# Tuning a nanobody against the protein component of ribonuclease P

The target is the protein component of ribonuclease P from Actinomycetes, and the binder is a 112-residue nanobody.

Target sequence: MLPAGNRLRRSQDFTLAVRRGRRAGRPLLVVYLYPGPAAEPSAPGHAARCDRSDSHPHAVENRELPPRAGFVVSKAIGGAVVRNRVKRRLRHLVRECLDQLPRGSLLVVRALPAAANASYQELAADLDAALRRLLSPKRQGRSA

Starting design: EVQLVESGGGLVQAGGSLRLSCVASGIILDEDILAWYRQPPGNERDWVATILDDKTFYADSVKGRFTVSRDNAKNTLYLQMNSLEPEDTATYYCWDAELDIWGQGTLVTVSS

Predicted structure:
């Protein structure tokens, strides 16, 4: 189970992660990672907070939030028993990698149809592969 | 308002081929995660295929016979069904995973 401080709860935060985040798709799941305004790159010299009065009244406080994760398991995945099992397994897997996530980030894990019959180890492998892609600096190094 | 509309279903003999289309309106499909499901008469809806970025995935029962693809210029998802069998008889639905919306379905009947 995710600690309360690491749970993504607001629908707008889910939407933000899905619409504005980067995503990595795997056969069993999709992961969205939004570094967010709460994950704004640490302004050098956060100790110089007063001298950074851009129009971002909440940016400093948001950067101190822990990473938060949420899960999307549609009725397309299966009946309630199946969905609850998939969701519980994904929560457990994400709990084991919270320390890899940037502070203030929003993570959403969406189950895909094949997750309904997947083993725990298969879900773990896909989550690890997706996170490795999203946490890699490779987004800007493609060939430019 | 976002809508998905399937078409291309019909009656076909076993061994035959059919191509289903799913046209989207109110949304651009080019980056969405899309899937085909089917619901045999009297049964639950079963997953058939997924297209995700440039990757495709298939249920074991259709692998090698069905191909999912998309044409972004036409905002359309396709399912090419070859070597059809009577067990493929179902209403076929397209599904957008990110919006969690379904089309109305198109009936495919495979006669022996």
């Amino acid at each position: 189970m995710l600690p309360a401080g690491n749970r993504l709860r607001r629908s707008q935060d889910f939407t933000l992660a899905v619409r504005r985040g980067r995503r990595a798709g795997r056969p069993l799941l999709v992961v969205y990672l939004y570094p967010g305004p709460a994950a704004e790159p640490s302004a050098p010299g956060h100790a110089a907070r007063c001298d950074r009065s851009d129009s971002h009244p909440h940016a400093v406080e948001n950067r101190e939030l822990p990473p938060r994760a949420g899960f999307v398991v549609s009725k397309a995945i299966g009946g309630a028993v199946v969905r609850n099992r998939v969701k519980r397994r994904l929560r457990h897997l994400v709990r084991e990698c919270l320390d890899q996530l940037p502070r203030g980030s929003l993570l959403v894990v969406r189950a895909l149809p094949a997750a309904a019959n997947a083993s725990y180890q298969e879900l773990a492998a896909d989550l690890d592969a997706a996170l490795r892609r999203l946490l890699s600096p490779k987004r800007q190094g493609r060939s430019a | 308002e976002v809508q998905l509309v399937e078409s291309g279903g019909g009656l076909v003999q076993a061994g035959g081929s059919l191509r289903l289309s799913c046209v989207a309106s109110g949304i651009i499909l080019d980056e969405d995660i899309l899937a085909w499901y089917r619901q045999p008469p009297g049964n639950e809806r079963d997953w058939v295929a997924t297209i995700l970025d440039d990757k495709t995935f298939y249920a074991d029962s259709v692998k090698g016979r069905f191909t999912v693809s998309r044409d972004n210029a036409k905002n359309t998802l396709y399912l090419q069904m070859n070597s059809l069998e009577p067990e493929d008889t179902a209403t076929y639905y397209c599904w957008d995973a990110e919006l969690d919306i379904w089309g109305q379905g198109t009936l495919v009947t495979v006669s022996s």

Residues are numbered sequentially along each chain, with no antibody scheme. Every structure and change in binding here is computed, and none is measured.

The starting nanobody uses both loops and framework. Its Tyr37, Trp47, Trp95 and Trp102 cover a helical patch formed by the target's Ala76, Pro113 and Ala114. In CDR1, Ile33 rests on target Val30 and Leu112, while CDR2's Leu52 and Phe57 lie against target Gly25 and Pro27. The binder's Asp53 and Glu98 form salt bridges with target Arg23, and CDR3 makes hydrogen bonds to target Tyr32, Ser74 and Arg110.

## Design 1: p.Phe57Leu

The binder is modified through p.Phe57Leu, and its predicted affinity falls sharply. Phe57 in CDR2 lies against target Pro27, but the leucine variant has no reliable pose. Aromatic rings pair well with proline, and leucine probably cannot replace that flat face.

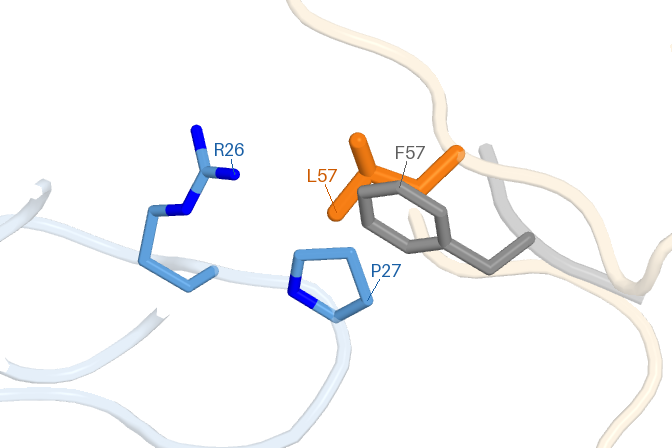
The p.Phe57Leu site by target Arg26 and Pro27, with the old side chain gray, the new one orange and target residues blue. Here and below, any dashes link polar atoms that lie close in one sampled model; the text follows the consensus of the predictions, so the two can differ.

## Design 2: p.Leu52Asn

In the model, p.Leu52Asn appears to impair binding severely. Leu52 in CDR2 covers target Gly25, and with asparagine the binder cannot be placed with confidence. A polar amide may be costly to bury here.

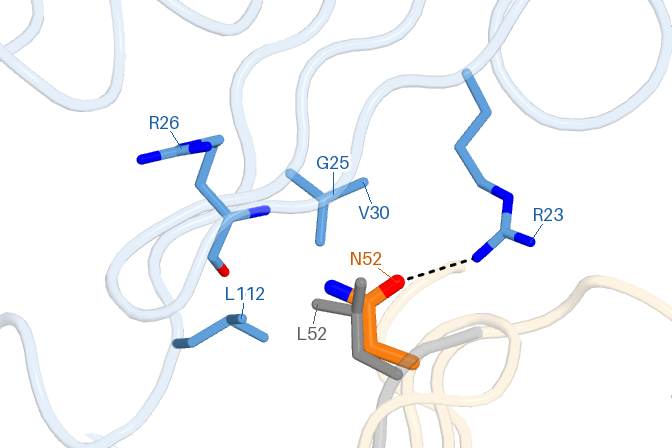
The p.Leu52Asn site with target Arg23, Gly25, Arg26, Val30 and Leu112.

## Design 3: p.Ile33Thr

The mutation p.Ile33Thr is expected to weaken binding greatly. Ile33 in CDR1 touches target Val30 and Leu112, whereas threonine reaches only Leu112. The smaller, more polar residue seems a poor match for these hydrophobic neighbors.

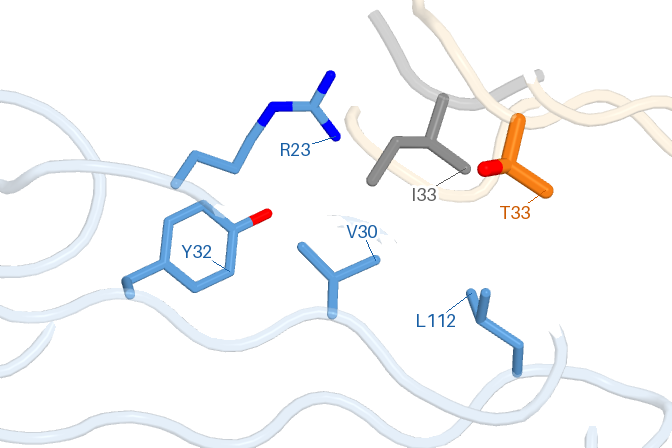
The p.Ile33Thr site with target Arg23, Val30, Tyr32 and Leu112.

## Design 4: p.Asp53Trp

Next, p.Asp53Trp is worth a look, because it improves predicted binding. This CDR2 position trades its salt bridge to target Arg23 for a ring spread over the strand residues Arg23, Ala24, Gly25 and Val30. That broad coverage plausibly outweighs the charge pair.

Nearby, the binder's Glu31 swaps a backbone hydrogen bond to Arg23 for a salt bridge, while its Glu98 loses one. Binder Leu52 takes over from Ile33 against target Val30. Trp53 is carried forward.

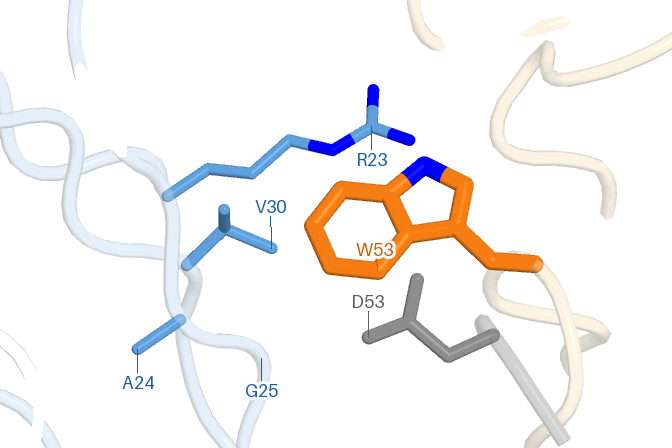
The p.Asp53Trp site with target Arg23, Ala24, Gly25 and Val30.

## Design 5: p.Trp95Tyr

Against the running best, p.Trp95Tyr likely loses on binding by a wide margin. Trp95 in CDR3 spans target Ser74, Ala76 and Pro113, while tyrosine yields no dependable pose. A single ring may be too small for this space.

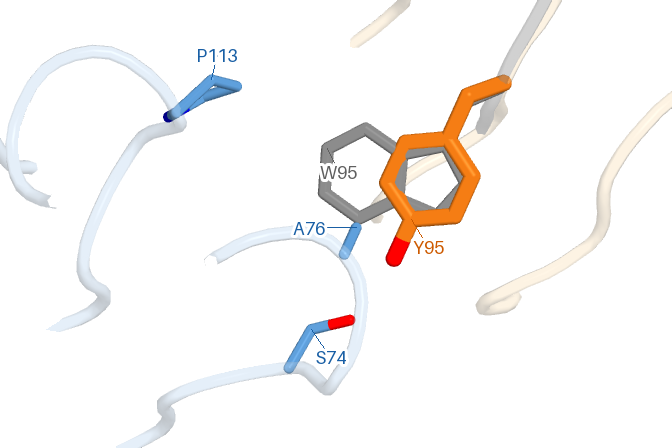
The p.Trp95Tyr variant laid onto the earlier pose, with target Ser74, Ala76 and Pro113.

## Design 6: p.Ala97Val

With p.Ala97Val, computed affinity drops steeply. Ala97 in CDR3 makes a backbone hydrogen bond to target Arg110, but valine only grazes Arg110 and Leu112. Binder Glu98 gains a hydrogen bond to target Tyr32, yet binder Tyr37, Trp53 and Asp100 lose their respective contacts with target Ala76, Val30 and Ser74. The branched side chain may nudge the whole interface out of place.

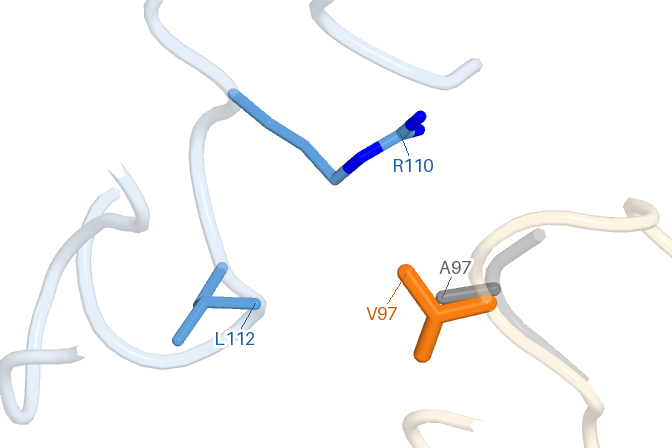
The p.Ala97Val site with target Arg110 and Leu112.

## Design 7: p.Glu31Gln

In the prediction, p.Glu31Gln appears to improve binding. Glu31 in CDR1 forms a salt bridge with target Arg23, which glutamine merely brushes. The contacts do not explain the gain. Gln31 joins Trp53 in the running best.

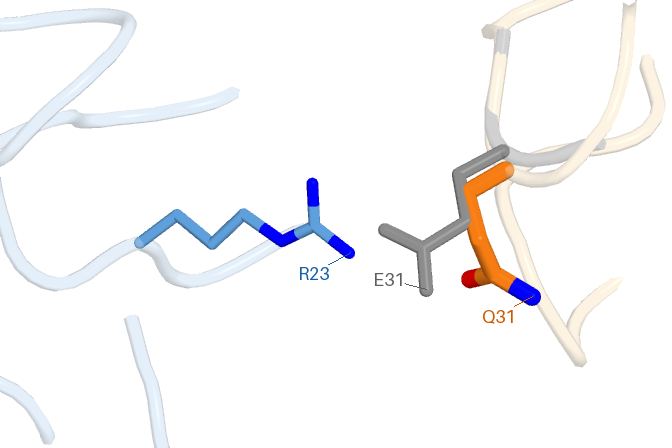
The p.Glu31Gln site with target Arg23.

## Design 8: p.Trp53Asn

The mutation p.Trp53Asn is expected to weaken binding substantially. Asparagine gives up the ring's coverage of the target strand for a hydrogen bond to Arg23 and a contact with the target's terminal Ala144.

The binder's Ile33 replaces Leu52 against target Val30, and its Trp95 leaves target Ser74. Binder Glu98 regains its bonds to target Arg23 and Tyr32, apparently without making up for the lost packing.

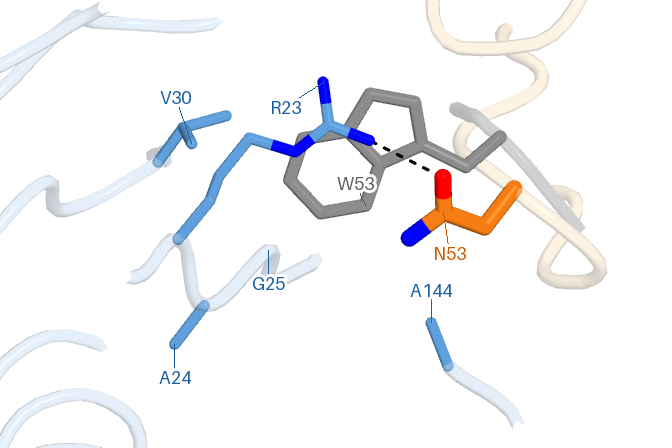
The p.Trp53Asn site with target Arg23, Ala24, Gly25, Val30 and Ala144.

## Design 9: p.Trp53Thr

Then p.Trp53Thr deserves a look, because it badly impairs modelled binding. Threonine hydrogen-bonds to target Arg23 but leaves the strand uncovered. Binder Gln31 gains a backbone bond to Arg23, and binder Glu98 engages target Tyr32 and Arg110. However, the binder's Leu52 and Phe57 lose target Val30 and Arg26, suggesting that tryptophan also helps seat its neighbors.

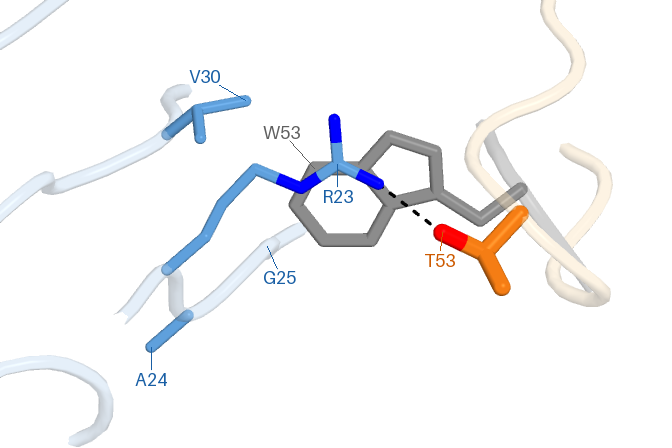
The p.Trp53Thr site with target Arg23, Ala24, Gly25 and Val30.

## Design 10: p.Asp100His

Against the running best, p.Asp100His likely loses heavily on predicted binding. Asp100 in CDR3 hydrogen-bonds to target Ser74, and histidine leaves the pose uncertain. Either the added bulk or the missing negative charge could be responsible.

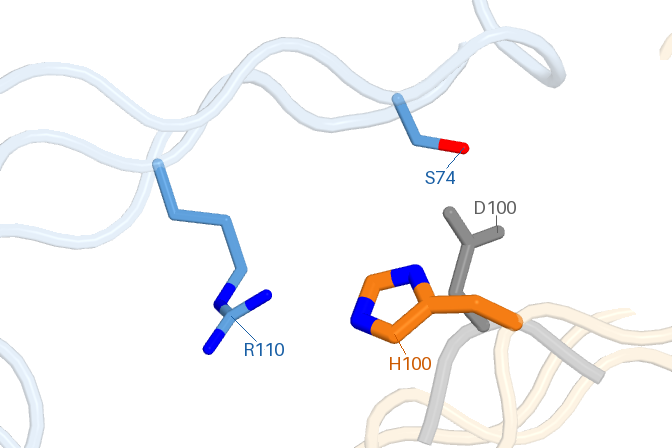
The p.Asp100His variant laid onto the earlier pose, with target Ser74 and Arg110.

## Design 11: p.Trp53Asp

Through p.Trp53Asp the binder regains its original residue, and predicted affinity falls. The ring's packing gives way to a salt bridge with target Arg23. Binder Glu98 again bonds to target Arg23 and Tyr32, while binder Leu52 loses target Val30. Coverage seems to beat charge with Gln31 present, too.

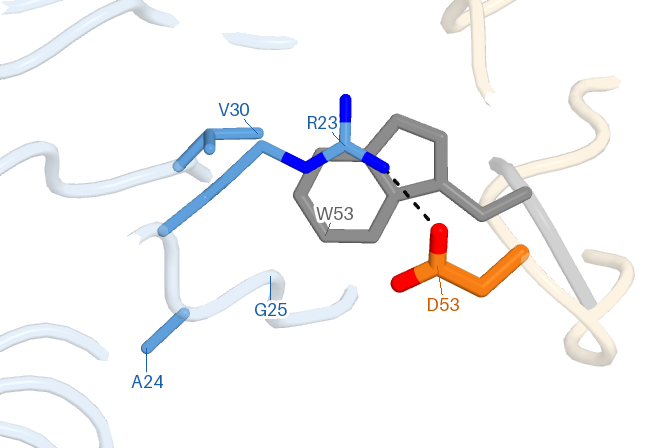
The p.Trp53Asp site with target Arg23, Ala24, Gly25 and Val30.

## Design 12: p.Phe57Tyr

The mutation p.Phe57Tyr appears to have little effect on computed binding. Both rings rest on target Arg26 and Pro27. Alongside the leucine result, this suggests that the aromatic face matters and a hydroxyl is tolerated. Phe57 stays.

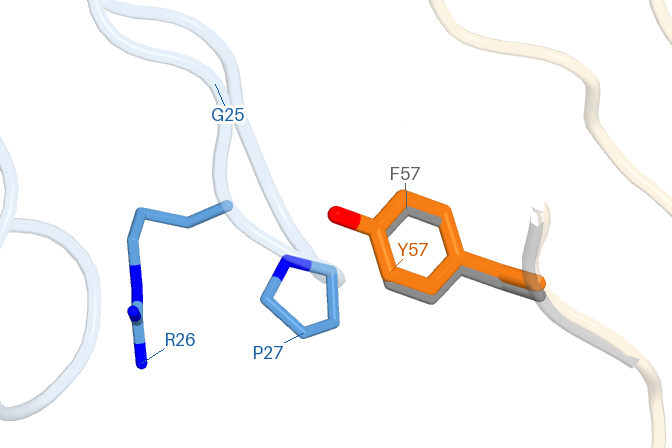
The p.Phe57Tyr site with target Gly25, Arg26 and Pro27.

## Design 13: p.Asp100Asn

Here p.Asp100Asn is expected to weaken binding drastically. Aspartate bonds to target Ser74, but its similarly sized amide gives no trustworthy pose. Since histidine also fares poorly, the carboxylate itself probably matters, perhaps as a strong hydrogen-bond acceptor on an arginine-rich target.

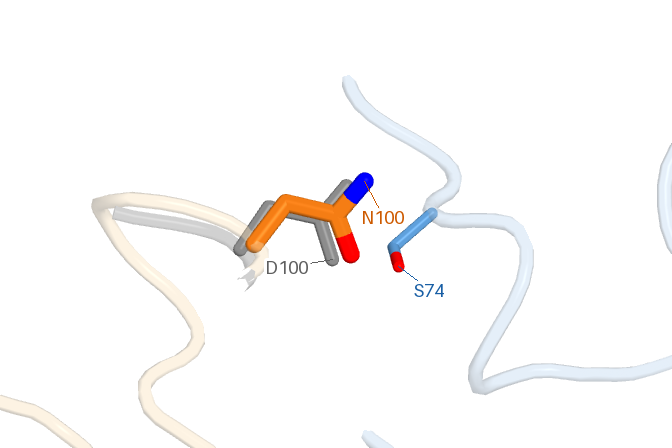
The p.Asp100Asn variant laid onto the earlier pose, with target Ser74.

## Design 14: p.Glu98Asp

Next, p.Glu98Asp is worth a look, because it hardly moves predicted binding. Glu98 in CDR3 now only skims target Tyr32 and Arg110, and aspartate skims just Arg110. There seems to be little to lose by shortening it. Glu98 stays.

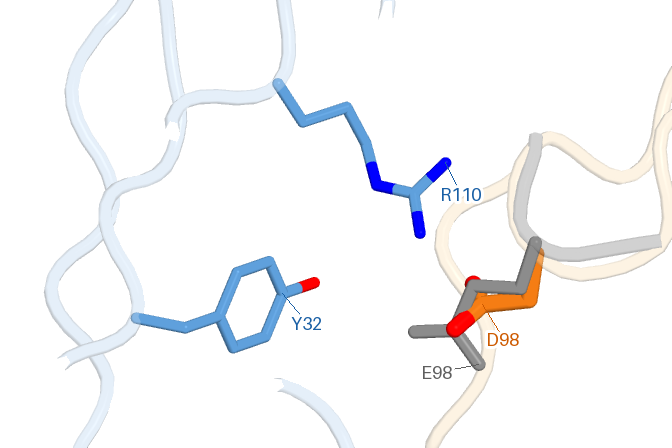
The p.Glu98Asp site with target Tyr32 and Arg110.

## Design 15: p.Thr50Ser

Against the running best, p.Thr50Ser likely loses a great deal of modelled affinity. Thr50 in CDR2 has only a faint contact with target Pro113, yet serine leaves the binder without a convincing pose. That contact does not account for so large an effect, though the lost methyl might support the binder's own structure.

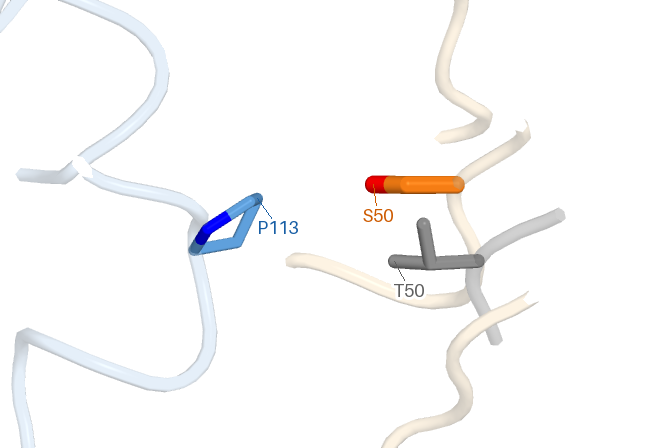
The p.Thr50Ser site with target Pro113.

## Design 16: p.Leu52His

The binder is changed through p.Leu52His, and its computed affinity plunges. Leu52 sits against target Gly25 and Val30, while the histidine variant cannot be reliably positioned. As with asparagine, polarity is the likely problem.

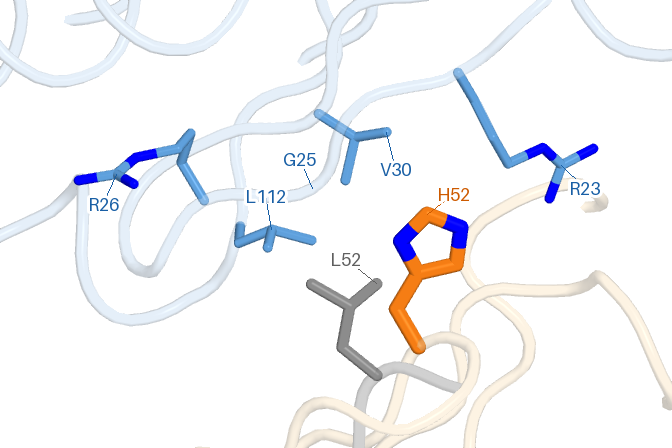
The p.Leu52His site with target Arg23, Gly25, Arg26, Val30 and Leu112.

## Design 17: p.Leu52Val

In the model, p.Leu52Val appears to leave binding about the same. Valine contacts target Leu112 instead of Gly25 and Val30, and binder Trp53 also loses Gly25. Hydrophobic character seems to matter more at this position than the exact partner. Leu52 stays.

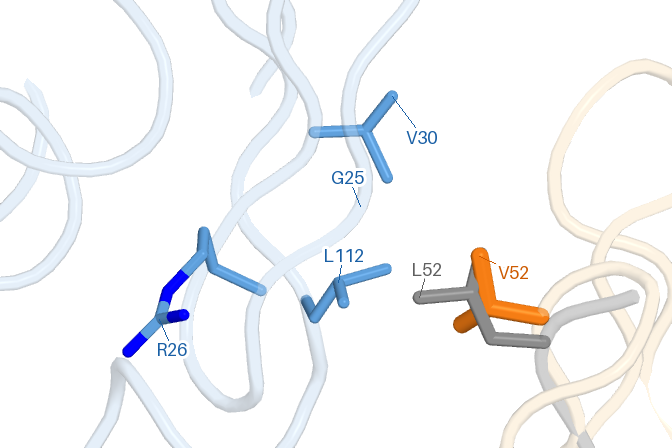
The p.Leu52Val site with target Gly25, Arg26, Val30 and Leu112.

## Design 18: p.Trp53Glu

The mutation p.Trp53Glu is expected to weaken binding greatly. Glutamate replaces the strand packing with a salt bridge to target Arg23. The binder's Gln31 and Glu98 also bond to Arg23, and Glu98 to target Tyr32. Again, polar contacts seem unable to replace the ring, though they do not explain why aspartate suffers less.

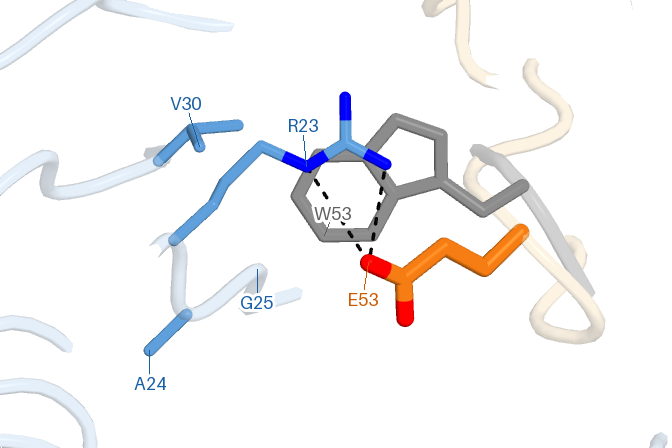
The p.Trp53Glu site with target Arg23, Ala24, Gly25 and Val30.

## What this target wants

The best design overall is Design 7, carrying p.Asp53Trp and p.Glu31Gln. It is predicted to bind far better than the start, with a confidently modelled interface.

Final sequence: EVQLVESGGGLVQAGGSLRLSCVASGIILDQDILAWYRQPPGNERDWVATILWDKTFYADSVKGRFTVSRDNAKNTLYLQMNSLEPEDTATYYCWDAELDIWGQGTLVTVSS

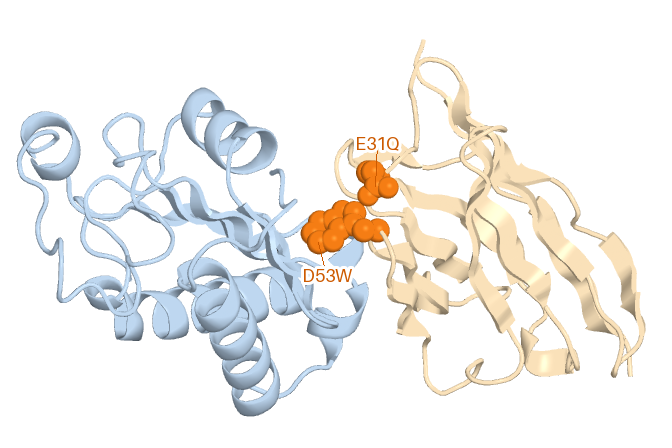
The final complex, with the target pale blue, the binder pale orange and the side chains of Gln31 and Trp53 as orange spheres.

The predictions favor broad packing across the target's strand from Arg23 to Gly25 and onto Val30. In the binder's CDR2, that means tryptophan at 53, leucine or valine at 52, and phenylalanine or tyrosine at 57, facing target Arg26 and Pro27.

In CDR3, they favor Trp95 over target Ala76 and Pro113, a small Ala97 whose backbone meets target Arg110, and Asp100's carboxylate at target Ser74. Position 98 accepts either acid. The binder's Ile33 and Thr50 are best kept, and Gln31 is preferred to glutamate. Its framework Tyr37, Trp47 and Trp102 cover the helical patch but remain untested.

The predictions argue against polar residues at binder position 52, smaller side chains at 57 or 95, extra bulk at 97 and loss of the charge at 100. They also discourage trading packing for polar bonds to target Arg23: both improvements remove a side chain that forms a salt bridge with it.